# Side-chain changes in a minibinder against a FlgD Ig-like domain protein

The target, a FlgD Ig-like domain-containing protein from Nitrospirota: MDTADAKRKPVQRSQPDLRILSITASPEFYTPQAGSLDFAIEIELPKDLDGATILEVSSLISSPSRRSMRFLSNRQPAGTASAPASSHAGQPEGKPRIAVKLTWDGTDQTRQVVENGKYSYEVRAKLLAVGEKGPRTKMVSWPKRGIIEVR

The starting minibinder, 93 residues long: GKIKEADIFKEIEVVESEKFDVSFALERYEGELDVYVSIFPKNDDFSYEEYDELREKLEKKVAKLREIYEDNKEYKDLPDELVDLIEEWLENN

The predicted pose of the binder on its target:
């Protein structure tokens, strides 16, 4: 059996089944002294996790001058996703969905409150399987980018 | 705020790094193409200074990739072909 092409890296050119469906940042105009900023993130999971057990959602927040401010991360079990089981017989079933929250306290990497300005964020989701050598990435979502207005 | 839905996203190149997941991507929002680098820490064991240094270096490469798509605007509606051109350039440079 000829396997001459086995070492070529596949390049994904279509949207993966792990998707970020929405991100809602509350409050819309963020004042760090008044509390924290919450990102409510809705994730669509593939129907077949292919052995993945962990959902990781992370974000990097950057200053207007493109300096890194904070990395936020959440890991949780992937297998507890709510299936949208509006599953009377005959209805098409949707893919599982799960809600994830990331929280920012408005501070930079040195725990200093950030200045007013328009900050950027990028959010990514990963599905991980646990193997003998630790977690392995099974699937990575397309990232979603957005803006935080700090006032 | 609302996220904008990109109607095209293609991962052009994945760069190996011990502490970061690094990829160059082509993305289209509202008819405009953008080439950018996505850099995420693999976990909390990283330095923000290392992240900023890496981003600064990779932004130079992003600028070169942007020149490629600006020189090939006829591929605006053919993103797979544009990615192939960029990948070919990356293999030779």
């Amino acid at each position: 059996m000829d396997t001459a092409d086995a070492k070529r890296k596949p390049v994904q050119r279509s949207q993966p089944d792990l998707r970020i469906l929405s991100i809602t940042a509350s409050p819309e105009f963020y004042t760090p002294q008044a509390g924290s900023l919450d990102f409510a993130i809705e994730i669509e999971l593939p129907k077949d996790l292919d052995g993945a057990t962990i959902l990781e959602v992370s974000s990097l927040i950057s200053s207007p001058s493109r300096r890194s401010m904070r990395f936020l991360s959440n890991r949780q079990p992937a297998g507890t996703a709510s299936a949208p089981a509006s599953s009377h017989a005959g209805q098409p079933e949707g893919k599982p969905r799960i809600a994830v929250k990331l929280t920012w306290d408005g501070t930079d990497q040195t725990r200093q409150v950030v200045e007013n300005g328009k900050y950027s964020y990028e959010v990514r989701a990963k599905l991980l399987a646990v193997g003998e050598k630790g977690p392995r990435t099974k699937m990575v979502s397309w990232p979603k980018r957005g803006i935080i207005e700090v006032r | 705020g609302k996220i904008k839905e990109a109607d095209i996203f293609k991962e052009i190149e994945v760069v190996e790094s011990e502490k970061f997941d690094v990829s160059f991507a082509l993305e289209r929002y509202e008819g405009e193409l953008d080439v950018y680098v996505s850099i995420f820490p693999k976990n909390d064991d990283f330095s923000y200074e290392e992240y900023d240094e890496l981003r600064e270096k990779l932004e130079k490469k992003v600028a070169k990739l942007r020149e490629i798509y600006e020189d090939n605007k006829e591929y605006k509606d053919l993103p797979d072909e544009l990615v192939d051109l960029i990948e070919e350039w990356l293999e030779n440079n």

The site spans a target sheet and its neighboring loops. It offers nonpolar surface at L60, F71, W142 and P143, among the basic residues R13, R66, R124, K126 and R145. The starting binder meets it with three strands and two helices, placing aromatic rings on the sheet and acidic side chains near the positive charges.

All structures here are predicted, and every shift in binding is a computational model's assessment of them, with nothing measured. Each mutant is built on and compared with the template, the best design up to that point.

## F9→Y + P41→I

F9→Y + P41→I is predicted to be strongly deleterious. In the template, F9 on the first strand rests against target W142 and P143, and P41 on the third strand meets target F71. The mutant cannot be placed reliably on the target, so contacts cannot show whether the added hydroxyl or the loss of the rigid proline is responsible.

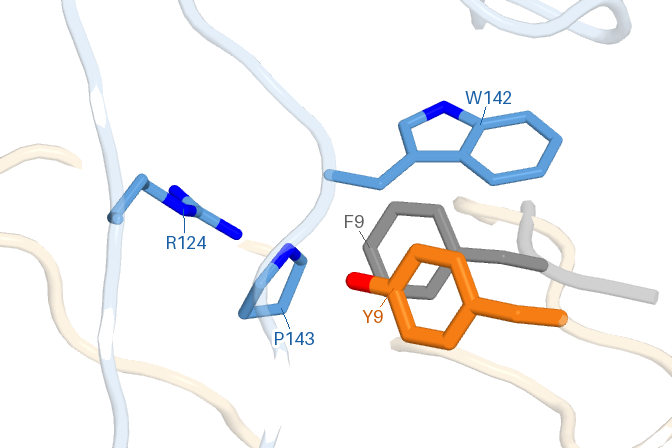
F9→Y near target R124, W142 and P143, with the old side chain gray, the new one orange and target residues blue. Each close-up shows one of several predicted models, with close polar atoms joined by dashes; only those that persist from model to model count as bonds in the text.

## F40→T + E59→D

The prediction for F40→T + E59→D is strongly deleterious. F40 covers target S59 and E122 through R124, whereas the small threonine meets target F71 and K126 in a different pose. On the first helix, shortening E59 loses its salt bridge to target R66. Either loss could matter.

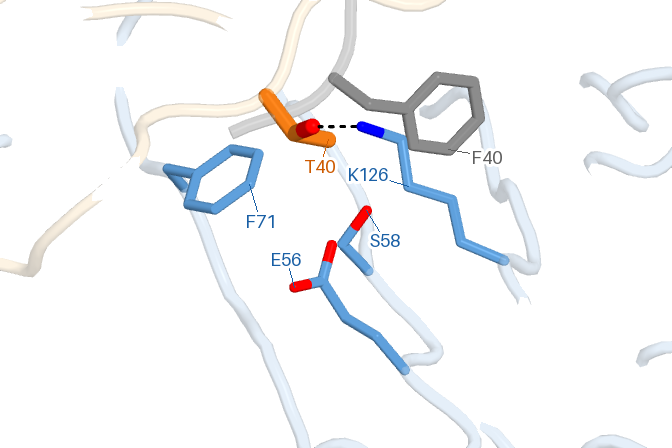
F40→T with target S58, F71 and K126, the old binder overlaid on the new pose.

## Y29→K + F40→M

Y29→K + F40→M is predicted to be beneficial and becomes the template. The flexible methionine keeps the ring's partners and also reaches target S58, L60 and F71. On the second strand, K29 hydrogen-bonds to the backbone of target R145, a residue the tyrosine only grazes. The pose shifts too, with binder E11 replacing D21 as the salt-bridge partner of target R124, so the gain has no single clear source.

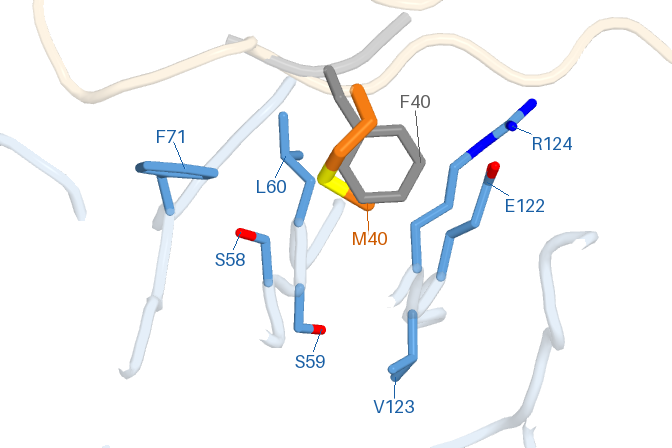
F40→M among target S58, L60, F71, E122 and R124.

## K10→A + E11→M

A beneficial effect is predicted for K10→A + E11→M, and both changes carry forward. These first-strand positions give up contact with target R13 and the salt bridge to target R124. In return, M11 lies against target W142 and P143 and forms a backbone hydrogen bond with target Q12. Binder I8 joins the same patch and I12 meets target V11, suggesting that the strand seats better through nonpolar contact.

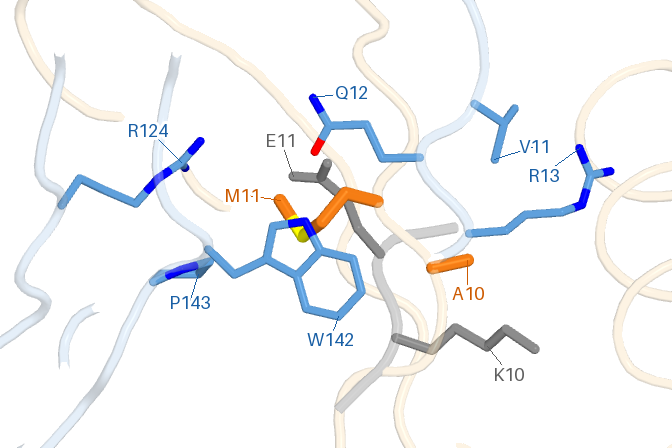
K10→A + E11→M beside target Q12, R13, W142 and P143.

## M40→Y + F46→H

M40→Y + F46→H is predicted to be strongly deleterious. Y40 leaves the target surface around S58, L60 and F71 for V140 and the backbone of S141, retaining only R124 as the pose shifts. The binder's loop residue H46 still touches target F71. The methionine's niche may have no good place for a hydroxyl, though the more polar histidine could also contribute.

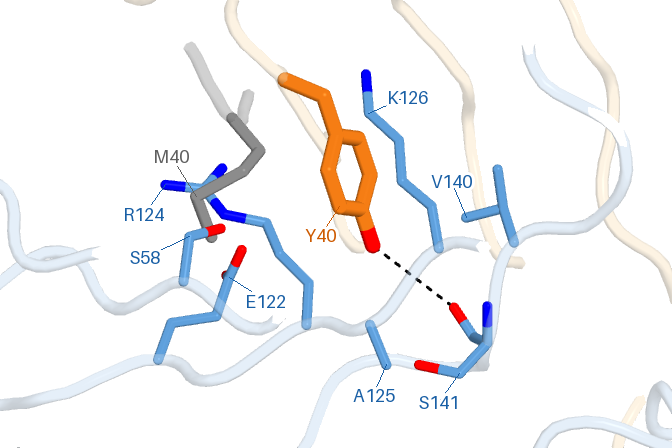
M40→Y with target R124, V140 and S141.

## R55→K + E56→A

The model rates R55→K + E56→A neutral, leaving the template unchanged. R55, on the first helix, sits near the like charge of target R66, while the lysine has no lasting contact. Position 56 is off the interface in both designs. Relieving that possible repulsion appears to offer little.

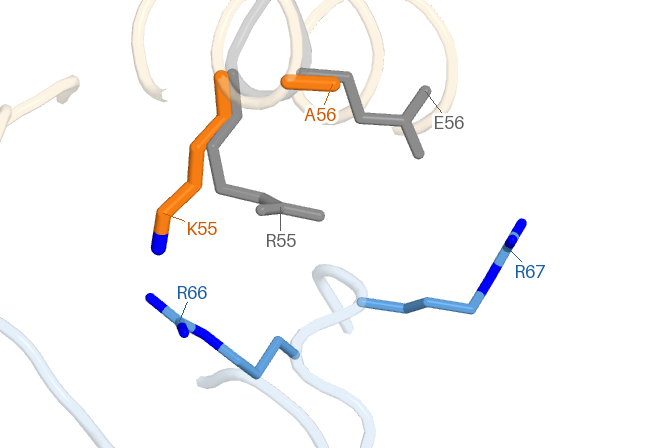
R55→K + E56→A near target R66 and R67.

## N43→S + K64→E

N43→S + K64→E is predicted to be neutral and is not kept. Loop position 43 only brushes target F71 with either side chain, and the charge reversal on the first helix has no target partner.

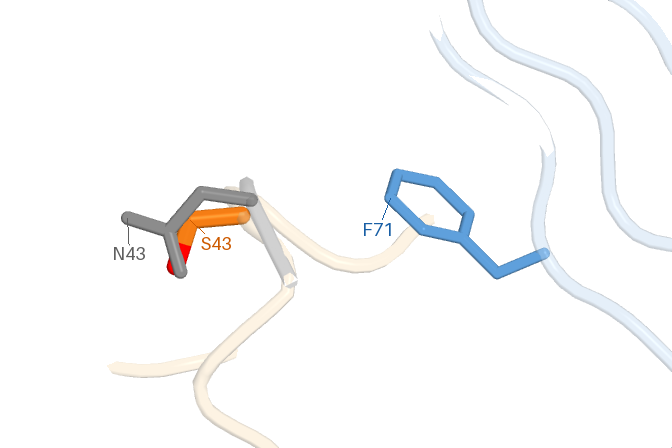
N43→S beside target F71.

## N43→D + D52→P + D80→S

Together, N43→D + D52→P + D80→S are predicted to be strongly deleterious. D52 loses its hydrogen bonds to the side chain and backbone of target S68, and D80, on the second helix, loses its salt bridge to target R13. Position 43 has little contact to lose. Proline may also distort the first helix, consistent with a shifted pose in which binder M40 leaves target F71.

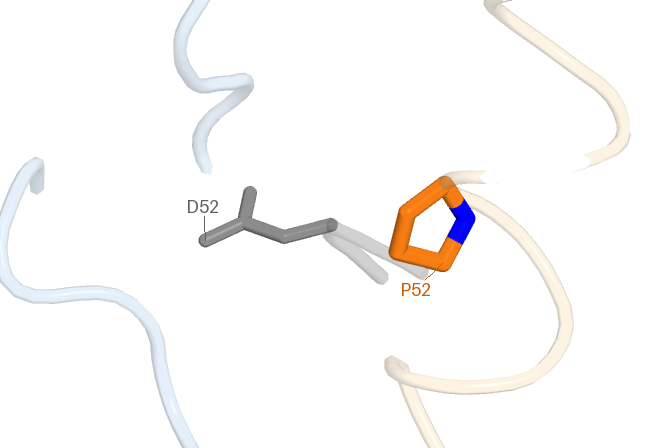
D52→P, with the old binder overlaid on the new pose and no target residue near enough to draw.

## I3→M + F9→D + M11→S

I3→M + F9→D + M11→S comes out as deleterious in the model. S11 keeps the backbone bond to target Q12 and still meets W142, but no longer reaches P143. Position 3 loses target I23, and position 9 stays marginal. Thinner nonpolar cover is a plausible cause, and new polar contacts to target R124 and R145 do not make up the difference.

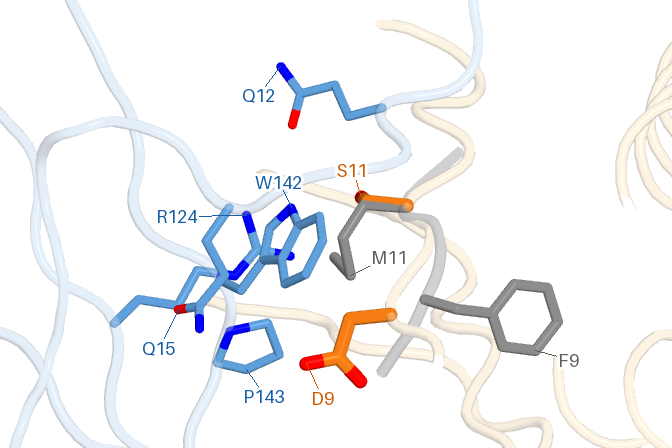
F9→D + M11→S near target Q12, W142 and P143.

## N43→L + E91→R

N43→L + E91→R is predicted to be neutral, so the template stands. L43 has no stable partner. Near the binder's C-terminus, R91 turns a salt bridge with target R8 into a meeting of like charges, and the lack of a penalty suggests that this bridge is dispensable.

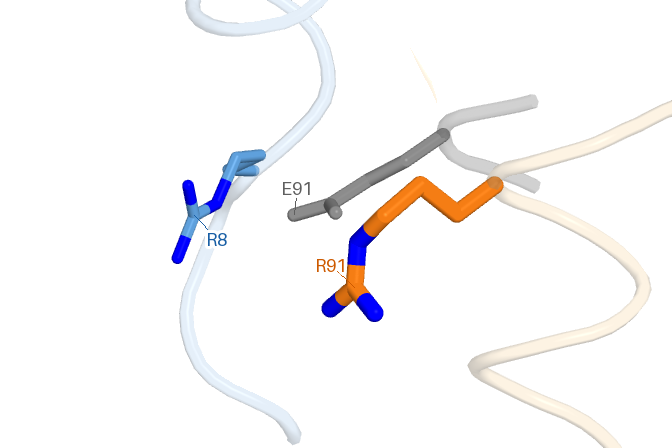
E91→R beside target R8.

## I8→M + D52→E

A deleterious effect is predicted for I8→M + D52→E. M8 still rests on target W142 and P143. The longer E52 trades the hydrogen bonds with target S68 for a salt bridge to R66, and in the shifted pose binder M11 loses target P143. Aspartate's short reach may matter more here than its charge.

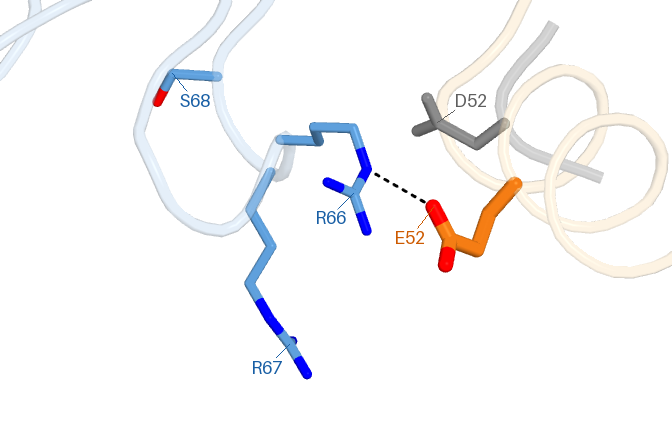
D52→E with target R66, R67 and S68.

## E27→D + Y51→N

E27→D + Y51→N is predicted to be strongly deleterious. D27 preserves the second strand's salt bridge to target R145, but N51 scarcely reaches target L60 and S68, which the tyrosine covers from the first helix. Loss of the ring is the likelier cause, although it is not tested alone.

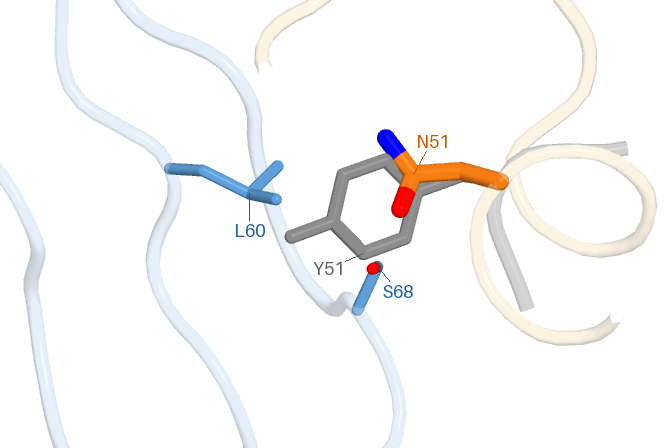
Y51→N beside target L60 and S68.

## F9→D + S23→Q

For F9→D + S23→Q, the prediction is deleterious. On the second strand, Q23 gains a hydrogen bond and closer contact with target R124, while position 9 only skims target Q12, R13 and W142 before and after. The contacts do not explain the decline. Both mutants carrying D9 fare worse, perhaps because aspartate is a poor strand former.

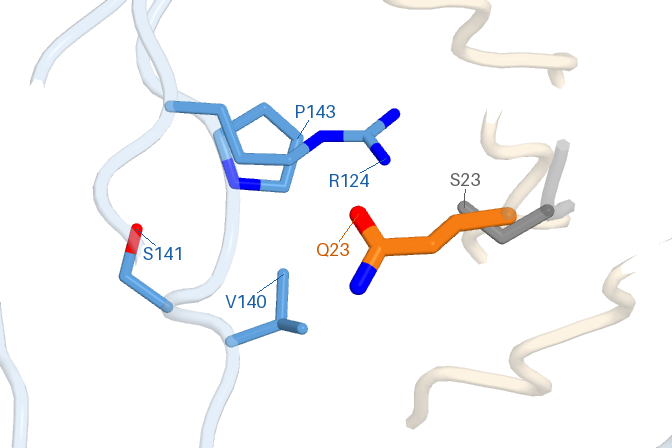
S23→Q near target R124, V140, S141 and P143.

## K29→V + M40→F + L78→K

K29→V + M40→F + L78→K is predicted to be beneficial, and this mutant is the new template. The restored F40 lies on target S58, S59 and E122 through R124, adding V123 but giving up L60 and F71. Positions 29 and 78 have no lasting target contact before or after, though nearby binder D80 gains a backbone hydrogen bond with target R13. Since swaps in both directions at position 40 accompany gains, neither side chain is shown to be superior.

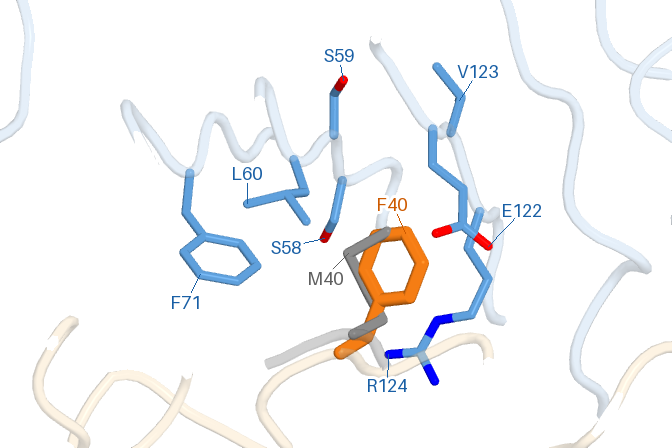
M40→F among target S58, S59, E122, V123 and R124.

## Y36→I + Y51→Q

The model finds Y36→I + Y51→Q strongly deleterious. Y36 on the third strand lies against target P143 and R145, while isoleucine only grazes the arginine. Q51 hydrogen-bonds to target S68 but leaves L60 and F71. One polar bond seems a poor exchange for two broad aromatic surfaces.

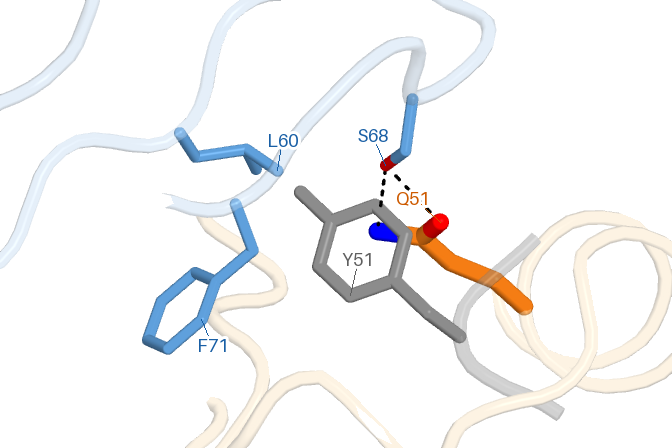
Y51→Q with target L60, S68 and F71.

## S38→L + Y51→F

S38→L + Y51→F is predicted to be deleterious. On the third strand, leucine replaces a hydrogen bond to target E122 with contact to P143. F51 keeps target L60 and S68 but loses F71. Either missing hydroxyl could matter. The penalty is smaller than in the mutants with N51 or Q51, which fits a role for the ring.

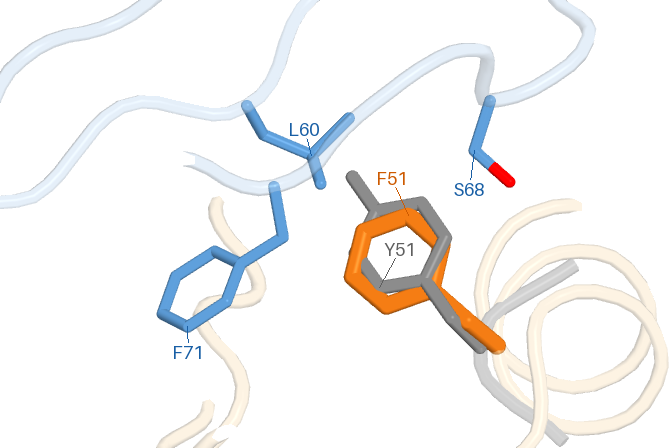
Y51→F with target L60, S68 and F71.

## I12→V + V15→A + F46→W

A neutral result is predicted for I12→V + V15→A + F46→W, and none is adopted. V12 still meets target V11, W46 still meets target F71, and loop position 15 stays off the interface. Both contacts seem tolerant of a modest difference in size.

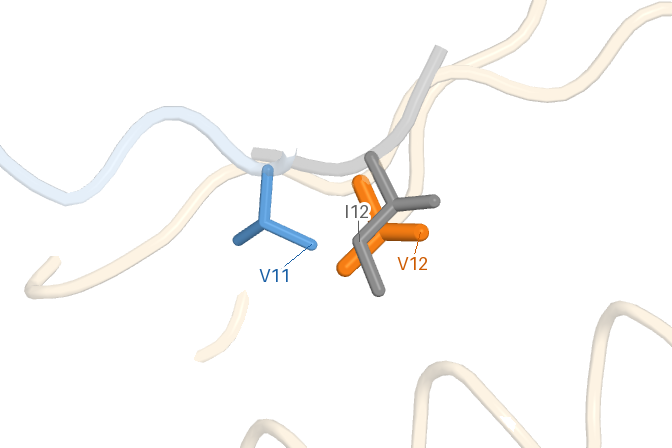
I12→V beside target V11.

## M11→E + D84→E

M11→E + D84→E is predicted to be strongly deleterious. E11 abandons target W142, P143 and the Q12 backbone to pair with R13. Meanwhile, binder positions 80 and 84 lose their salt bridges to that arginine, and I12 leaves target V11. The glutamate may both unseat the first strand and compete with the second helix for the arginine.

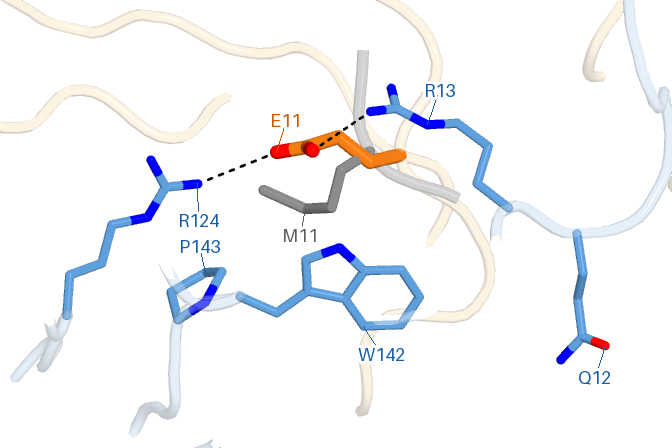
M11→E near target Q12, R13, W142 and P143.

## The resulting design and what the target favors

The best design overall: GKIKEADIFAMIEVVESEKFDVSFALERVEGELDVYVSIFPKNDDFSYEEYDELREKLEKKVAKLREIYEDNKEYKDKPDELVDLIEEWLENN

It carries K10→A + E11→M + Y29→V + L78→K, with position 40 back at phenylalanine. It is predicted to bind far better than the starting design, through a confidently modelled interface.

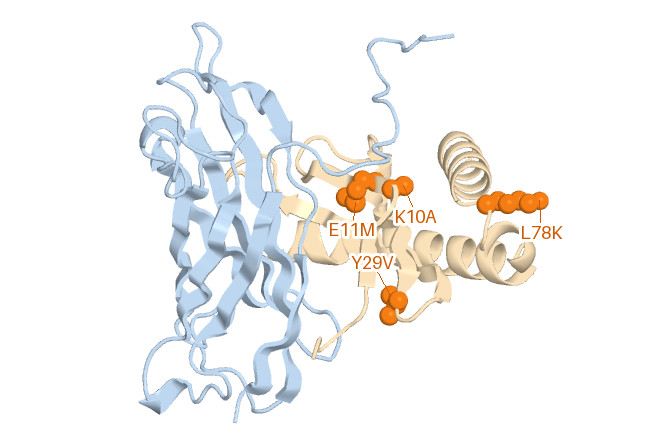
The final complex, with the target pale blue, the binder pale orange and side chains that differ from the start as orange spheres.

The predictions favor a nonpolar center on the target sheet: phenylalanine or methionine at binder position 40, and tyrosine at 51 over target L60, S68 and F71. Binder P41, Y48 and an aromatic residue at 46 also surround target F71, while Y36 covers target P143 and R145. On the first strand, the favored arrangement has I8 and M11 against target W142 and P143, a backbone bond to target Q12, and isoleucine or valine at 12.

Around this center, the predictions favor short polar side chains, with D52 bonding to target S68 and S38 to target E122. Acidic residues answer the basic rim: D21 pairs with target R124 and K126, E27 with target R145, E59 with target R66, and D80 and D84 with target R13.

The predictions argue against polar replacements at binder position 11, threonine or tyrosine at 40, ring loss at 51, proline or glutamate at 52, and aspartate at 9. These changes all come in combinations, so each preference is an inference. Across the mutants, a new hydrogen bond or salt bridge repeatedly fails to offset lost nonpolar contact in predicted binding.